Varying a nanobody against bacterial NADH dehydrogenase subunit E

The target, from bacterial NADH dehydrogenase subunit E: MVELCVCIGSSCHIKGSFGVIQAFKQHIEEKSLQDKINFKSSFCMKQCSNAGVAVSVDNVIHQVSPDKAGEFFTAQVMPKV

The starting nanobody (VHH): EVQLVESGGRLVRTGGSLRLSCAASGRTDSIVIFGWFRQAPGKEREVVAAIIWSSGEEWHADFVKGRFTISRDNAKNTVYLQMNSLKPEDTAVYYCAALSLTPSRILYIYWGQGTQVTVSS

The predicted pose of the binder on its target:
Amino acid sequence: MVELCVCIGSSCHIKGSFGVIQAFKQHIEEKSLQDKINFKSSFCMKQCSNAGVAVSVDNVIHQVSPDKAGEFFTAQVMPKV
Amino acid sequence: EVQLVESGGRLVRTGGSLRLSCAASGRTDSIVIFGWFRQAPGKEREVVAAIIWSSGEEWHADFVKGRFTISRDNAKNTVYLQMNSLKPEDTAVYYCAALSLTPSRILYIYWGQGTQVTVSS
């Protein structure tokens, strides 16, 4: 099972974490991956960056913008499913 | 069991202003973030703005910065979107959304039914 976590703390909120969450949920539902992916959120990942929203895939941290969230899901999450 | 009811969408002219409202009812104590999304015909739903319910901290998408403002009224469990300097490309159905963290750690997004905003040239 893939561990997928999106940061919703203040520094990630100001980079659009809700949009990243929405995009990921949509992809999980469209592809029926609810039993393959453990999708959760966290208030702190200690990732102070202006690059994007902190996202963890199996404990590896990435920076994701809401407009690239679908692209990220396909490139970094789908191969591990 | 969170119900979201949007209101305020209508036809306005380019350069006009409009305020959307979203009233939340039901078990709202698990909601952590409210937001506004929009969907134009033939396009994917996109995030417009979001607000952390407890702190009031705001986020706005770059394509609306300086024109749209999200805000809240805690006493009324209501979230607003003030839309200024409207352009034809802002034409869409606008959806209120609420992100909830359940005790079982499942992320839920509750959606309103949407309110149509049409900006005429």

Nothing here is measured in an experiment; structures and binding effects alike are computational predictions. Residues are numbered sequentially along each chain, not by an antibody scheme.

The site spans a largely helical stretch of the target, from S10 to K25, and a strand and loop from F39 to F43. Target F18 is surrounded by binder I33, F37, A50, A97, L99 and I109. The binder's CDR2 loop lies against target H13 and its neighbours, while CDR3 reaches the strand. Each round mutates the best design so far, called the reference, which at first is the starting nanobody.

Round 1 combines I33→W in CDR1 with E58→D in CDR2. I33 rests against target F18, while E58 only grazes target H13 and I14. In terms of predicted binding, the pair is a large step backward. The variant has no reliable placement on the target. Tryptophan may be too bulky beside F18, but the two mutations are not separated.

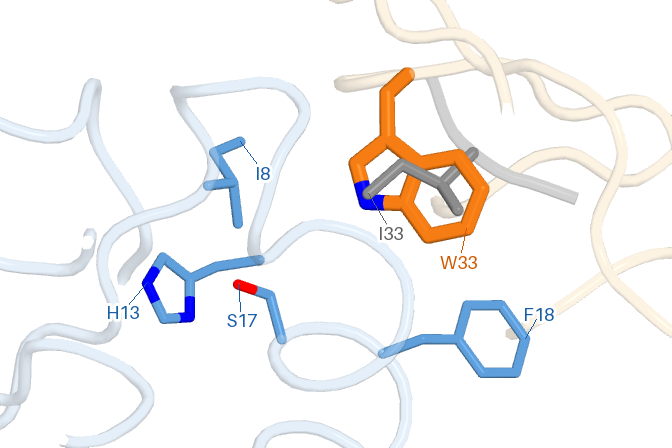
I33→W beside target I8, H13, S17 and F18, with the old side chain gray, the new one orange and target residues blue. Each close-up shows one of several predicted models, with close polar atoms joined by dashes; the text counts only contacts that most of the models share.

Round 2 makes G35→H in CDR1 and L99→F in CDR3. G35 lies at the edge of contact with target F18, and L99 touches target F18 and I21. The prediction is a much worse binder, with no dependable bound structure. Both mutations add a ring near F18, so crowding by either is plausible.

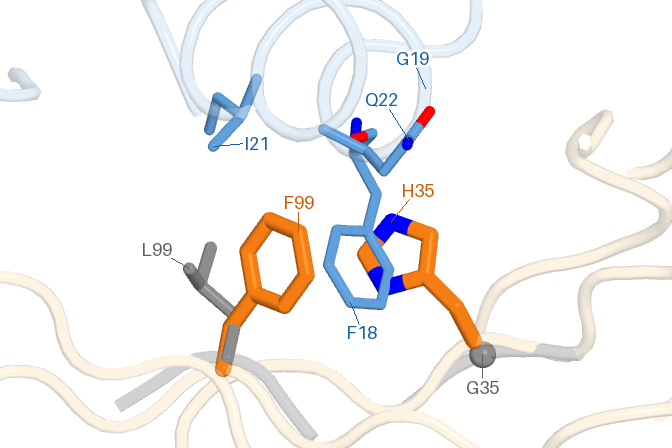
G35→H and L99→F, overlaid on the reference pose, with target F18, G19, I21 and Q22.

Round 3 makes V32→Y in CDR1, where valine just reaches target I8. The calculation flags an affinity gain, and this variant becomes the reference. Y32 hydrogen-bonds to the backbone of target I8 and lies against I8 and F43, and binder L101 now meets I8 too. Tyrosine probably spans a gap that valine leaves open, offering both a ring for packing and a polar tip.

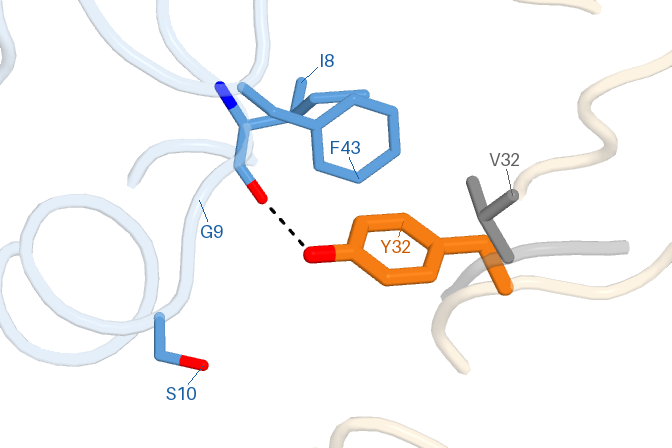
V32→Y with target I8, G9, S10 and F43.

Round 4 makes I52→L and E57→L in CDR2. Both original residues contact target H13; E57 also hydrogen-bonds to it through the binder backbone, and to target S10. As a result of the pair, predicted affinity is gained, and both leucines are carried forward. L52 adds a backbone hydrogen bond to H13. L57 gives up the S10 bond, keeps the H13 bond and extends to target I14. Nonpolar cover may suit this patch better than a charge, though neither mutation can take the credit alone.

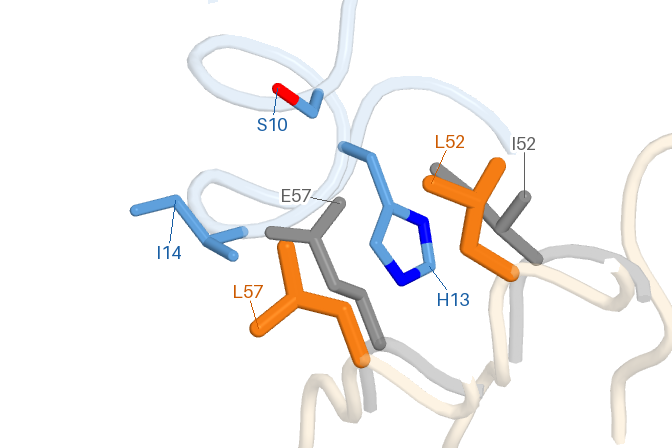
I52→L and E57→L with target S10, H13 and I14.

Round 5 makes L99→V, shortening a side chain that touches target F18 and I21. For modelled binding, this is a step backward. V99 keeps F18 but loses I21. Binder I109 picks up I21 and binder L57 meets target S10, apparently without making up for leucine's reach.

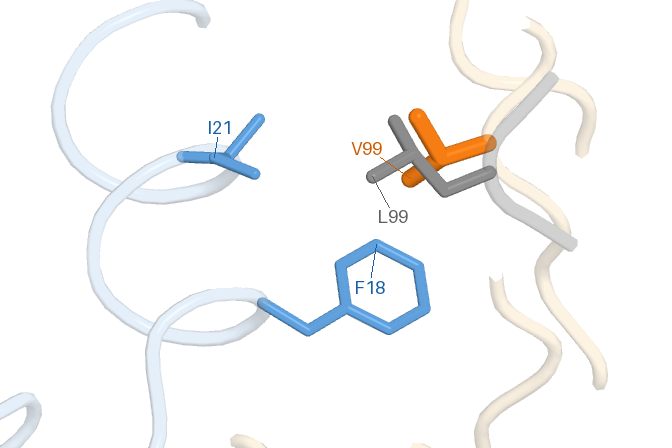
L99→V with target F18 and I21.

Round 6 pairs G35→V, close to target F18, with I109→M in CDR3, where isoleucine lies across target F18, Q22 and K25. The variant is expected to bind far more weakly. No trustworthy complex emerges, so contacts cannot show which mutation is responsible.

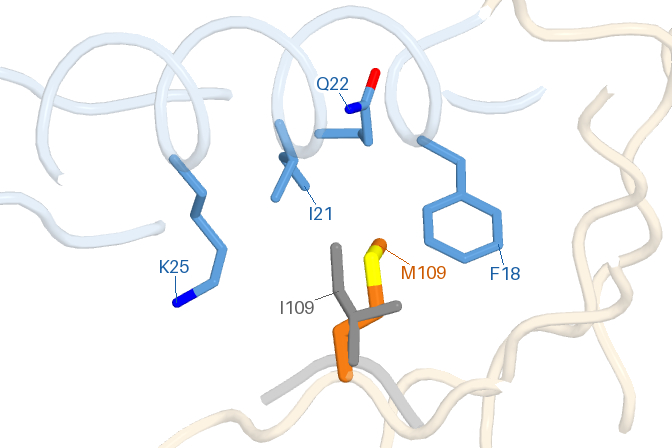
I109→M, overlaid on the reference pose, with target F18, I21, Q22 and K25.

Round 7 makes Y32→F and I51→T. Y32 bonds to the target I8 backbone and touches I8 and F43, while I51 in CDR2 hardly meets target H13. The prediction signals an affinity loss. F32 preserves the packing but has no hydroxyl for the hydrogen bond, and T51 remains marginal. The missing bond is a likely cause, although an effect of T51 cannot be excluded.

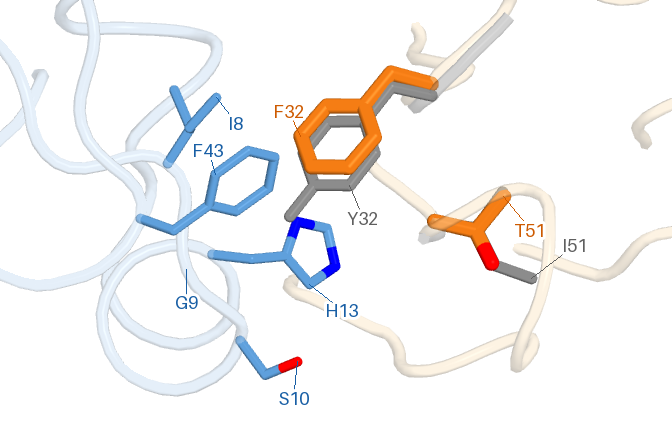
Y32→F and I51→T with target I8, G9, S10, H13 and F43.

Round 8 combines L57→T with L99→V. L57 covers target H13 and I14, and L99 covers target F18 and I21. With these mutations, computed affinity falls. T57 loses I14, V99 loses I21, and binder L52 loses its bond to H13. A new bond between the backbones of binder R105 and target S41 appears not to compensate. Since L99→V is unfavorable alone, threonine's share is uncertain.

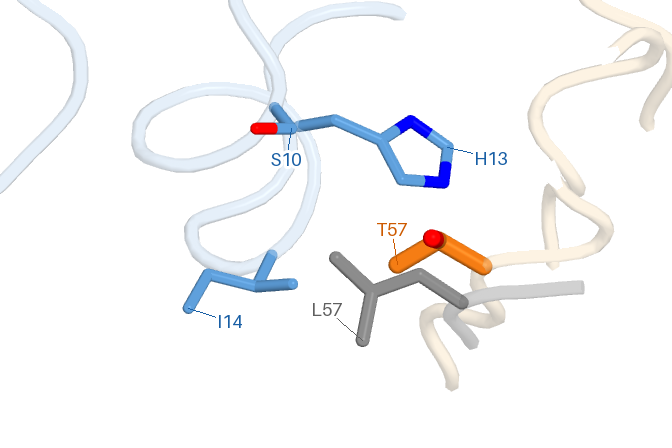
L57→T with target S10, H13 and I14.

Round 9 makes G35→N alone, at the glycine that skirts target F18. In predicted binding, it is a major setback, and the nanobody cannot be placed with confidence. Glycine's lack of a side chain may leave room for F18 or for the binder residues around it. A position can matter even when it makes almost no contact.

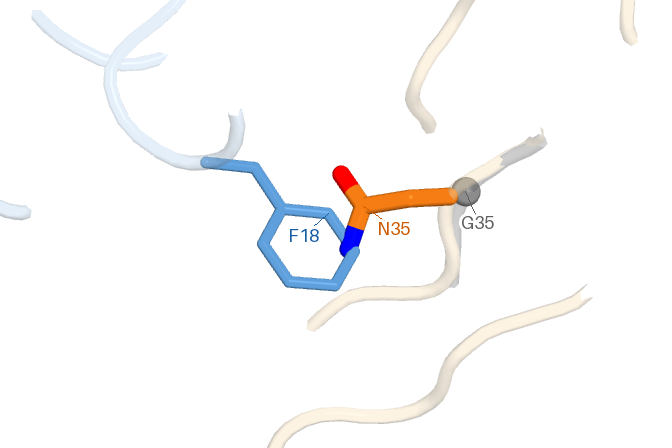
G35→N, overlaid on the reference pose, with target F18.

Round 10 makes Y32→A, removing the ring and hydroxyl that engage target I8 and F43. This is modelled as a worse binder. A32 has no lasting contact with the target, although binder L57 and L107 gain contacts with target S10 and K40, respectively. The single mutation supports the idea that this position needs reach.

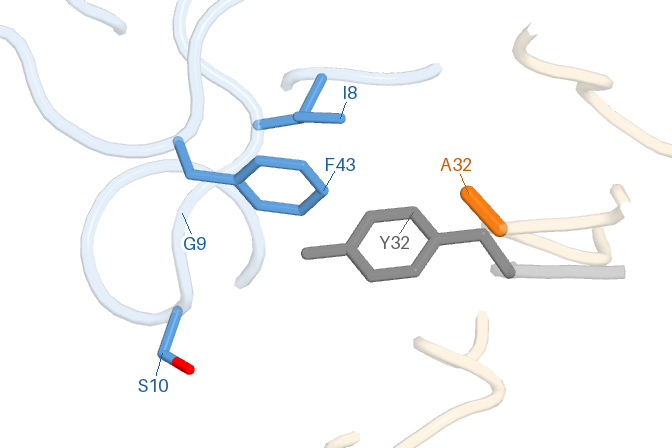
Y32→A with target I8, G9, S10 and F43.

Round 11 makes Y32→E and L57→H, replacing the tyrosine on target I8 and F43 and the leucine on target H13 and I14. The calculation points to a large affinity loss and yields no reliable binding geometry. Charged or polar groups may be costly to bury against these largely nonpolar patches, but the individual effects are unknown.

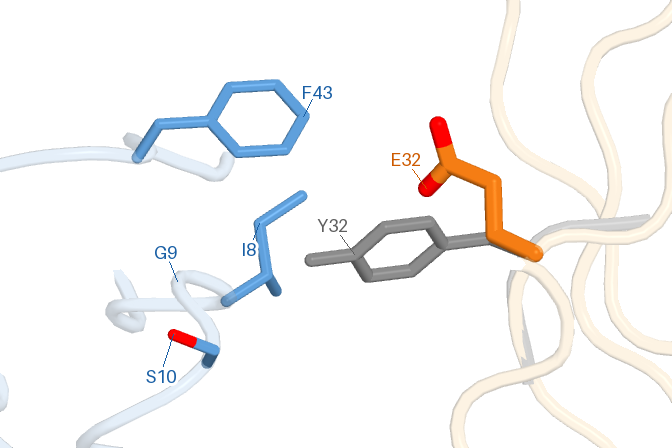
Y32→E, overlaid on the reference pose, with target I8, G9, S10 and F43.

Round 12 makes G35→M, putting a flexible, nonpolar side chain where glycine just brushes target F18. As a result, predicted affinity drops sharply, and no convincing complex forms. Because methionine fares like the polar asparagine, lack of space is a likelier explanation than polarity.

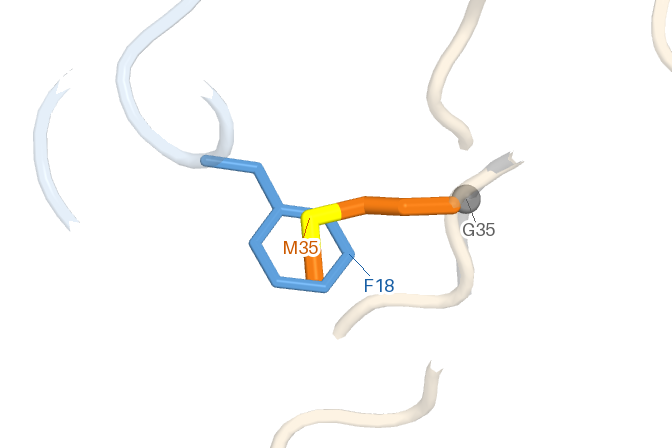
G35→M, overlaid on the reference pose, with target F18.

Round 13 makes I33→L and L107→T. I33 touches target F18, while L107 in CDR3 sits against target I21, F39 and S41 and makes a backbone hydrogen bond to K25. In terms of predicted binding, the pair is neither a gain nor a loss, and the reference stays. L33 adds contact with target H13, T107 keeps only the K25 bond, and binder R105 gains a backbone bond with S41. Gains and losses may cancel, or each may be small.

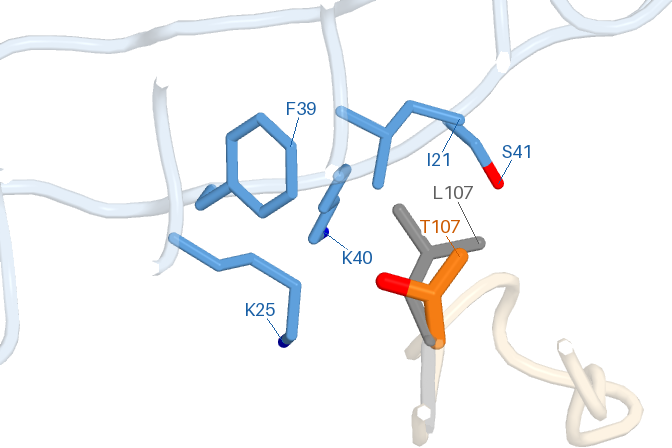
L107→T with target I21, K25, F39, K40 and S41.

Round 14 makes F34→V in CDR1 and R105→L in CDR3. F34 has only glancing contact with target F18, as does R105 with target S41 and F43. The variant is predicted to bind better and becomes the reference, with both mutations. L105 settles against S41 and F43 and makes a backbone hydrogen bond to S41. V34 stays peripheral, and binder L52 loses its bond to target H13. Leucine's fit against the strand and the nearby aromatic ring is a plausible reason, but it is not tested alone.

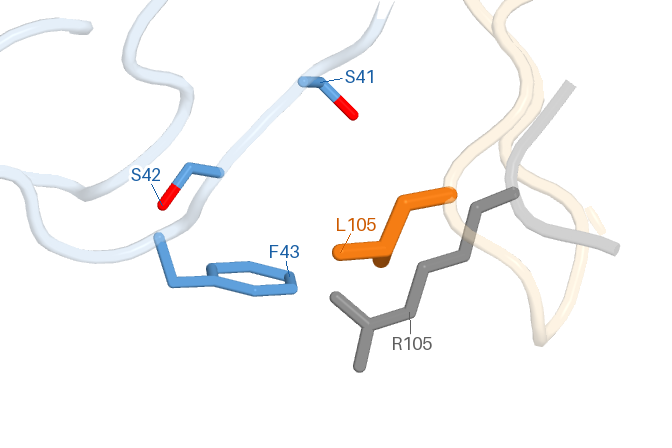
R105→L with target S41, S42 and F43.

Round 15 makes W59→N in CDR2, where tryptophan spreads over target H13, I14, K15, G16 and P66. The prediction flags a severe affinity loss. N59 retains only I14 and K15. Nearby contacts shift as well, with binder A50 moving from target F18 to I14 and binder L52 losing H13. The broad indole ring probably both covers this surface and helps seat its neighbours.

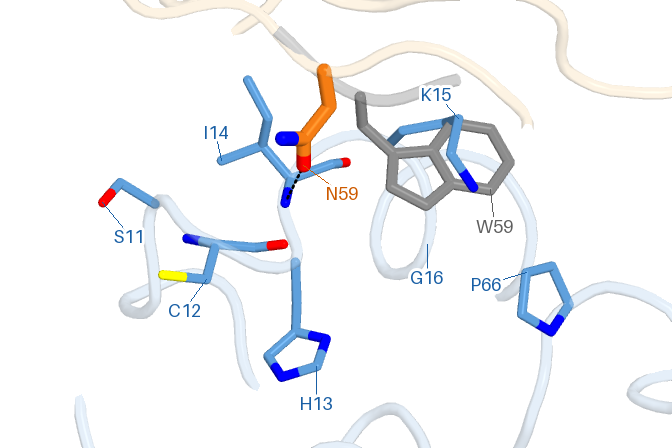
W59→N with target S11 through G16 and P66.

Round 16 makes Y32→L and L57→S, at the residues covering target I8 and F43 and target H13 and I14, respectively. With this pair, modelled affinity declines. L32 scarcely reaches I8, and S57 keeps only its backbone bond to H13. Binder L52 regains its H13 bond, but binder L105 loses its bond to target S41 and its contact with F43. Thinner packing at both patches probably explains the result.

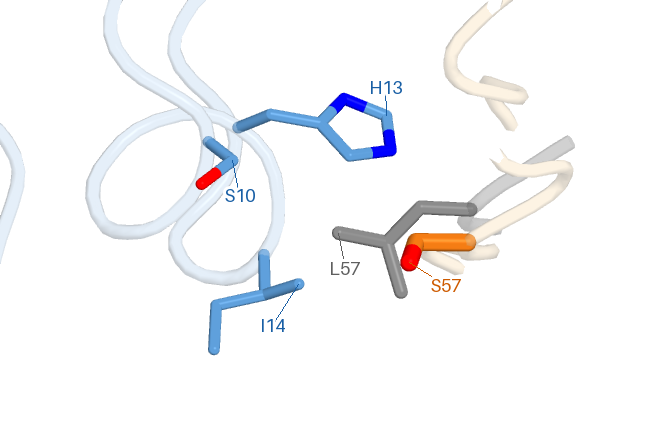
L57→S with target S10, H13 and I14.

Round 17 makes L57→Y and L107→H. The first leucine lies on target H13 and I14, the second on target I21, F39 and S41. For computed binding, this is a long step backward. Y57 keeps its backbone bond but shifts its packing to target S10. H107 retains leucine's contacts and adds target K40 and a hydrogen bond to S41, while binder L105 loses its own S41 bond. The contacts do not readily explain so large a drop, and added contacts evidently need not mean a better design.

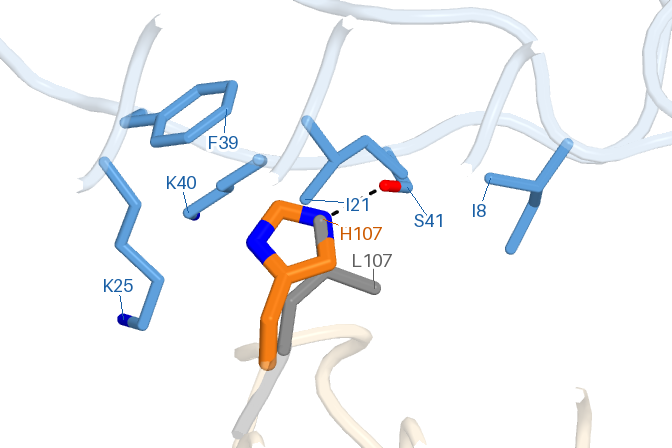
L107→H with target I8, I21, K25, F39, K40 and S41.

Round 18 makes L57→G, deleting the side chain that lies over target H13 and I14. The expected result is a weaker binder. G57 still makes the backbone hydrogen bond to H13, but the packing is gone. This suggests that the leucine side chain itself contributes, although glycine may also loosen the loop.

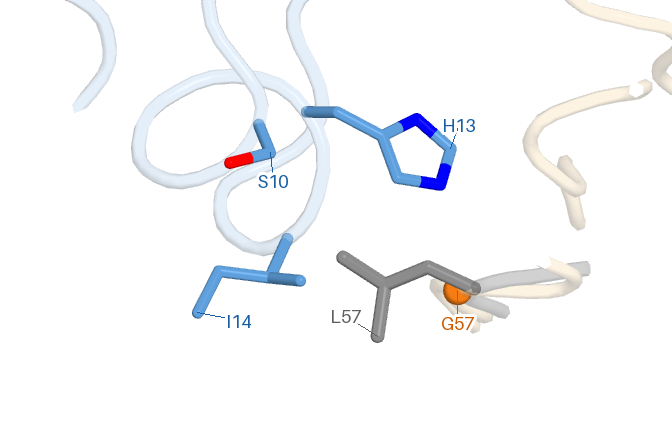
L57→G with target S10, H13 and I14.

Round 19 makes G35→Y, placing an aromatic ring where glycine borders target F18. The calculation signals a large affinity loss, with no credible bound arrangement. As with the other replacements here, there seems to be no room for the side chain.

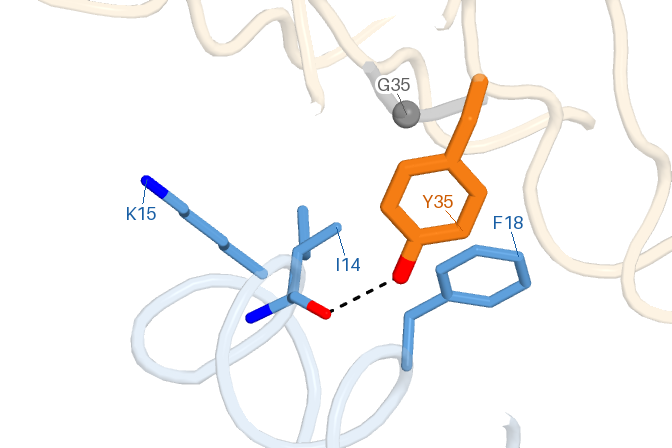
G35→Y, overlaid on the reference pose, with target I14, K15 and F18.

The best design of the series is the reference from round 14, carrying V32→Y, F34→V, I52→L, E57→L and R105→L. It is predicted to bind far better than the start, and its interface is modelled with confidence.

Its sequence is: EVQLVESGGRLVRTGGSLRLSCAASGRTDSIYIVGWFRQAPGKEREVVAAILWSSGLEWHADFVKGRFTISRDNAKNTVYLQMNSLKPEDTAVYYCAALSLTPSLILYIYWGQGTQVTVSS

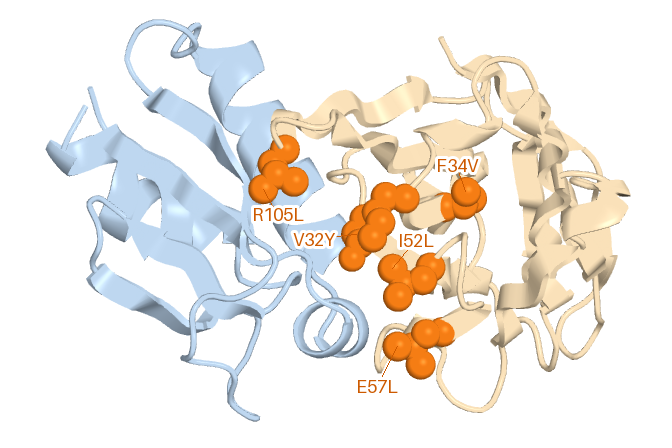
The whole final complex, with the target pale blue, the binder pale orange and side chains that differ from the start as orange spheres.

The predictions favor a binder that encloses target F18 in a close, nonpolar pocket, formed here by I33, F37, A50, A97, L99 and I109. Beside that pocket, binder position 35 is best left as glycine, since asparagine, methionine and tyrosine are each strongly disfavored alone. At position 99, leucine is preferred to valine, probably because it also reaches target I21.

Around this core, the predictions favor tyrosine at binder position 32, to cover target I8 and F43 and bond to the I8 backbone. They favor leucine at 57, over target H13 and I14, and the broad ring of tryptophan at 59, across target H13 to G16 and P66. Leucines at 52, against target H13, and at 105, against target S41 and F43, belong to the best design, as does V34, but the evidence for each comes from a paired mutation. Binder L107 also covers the target strand, though threonine is tolerated there alongside I33→L.

The changes to avoid, by these predictions, are extra bulk around target F18 and shorter side chains at binder positions 32, 57, 59 and 99. Nonpolar side chains sized to their patch generally fare best, supported by hydrogen bonds that mostly involve the backbone of one partner.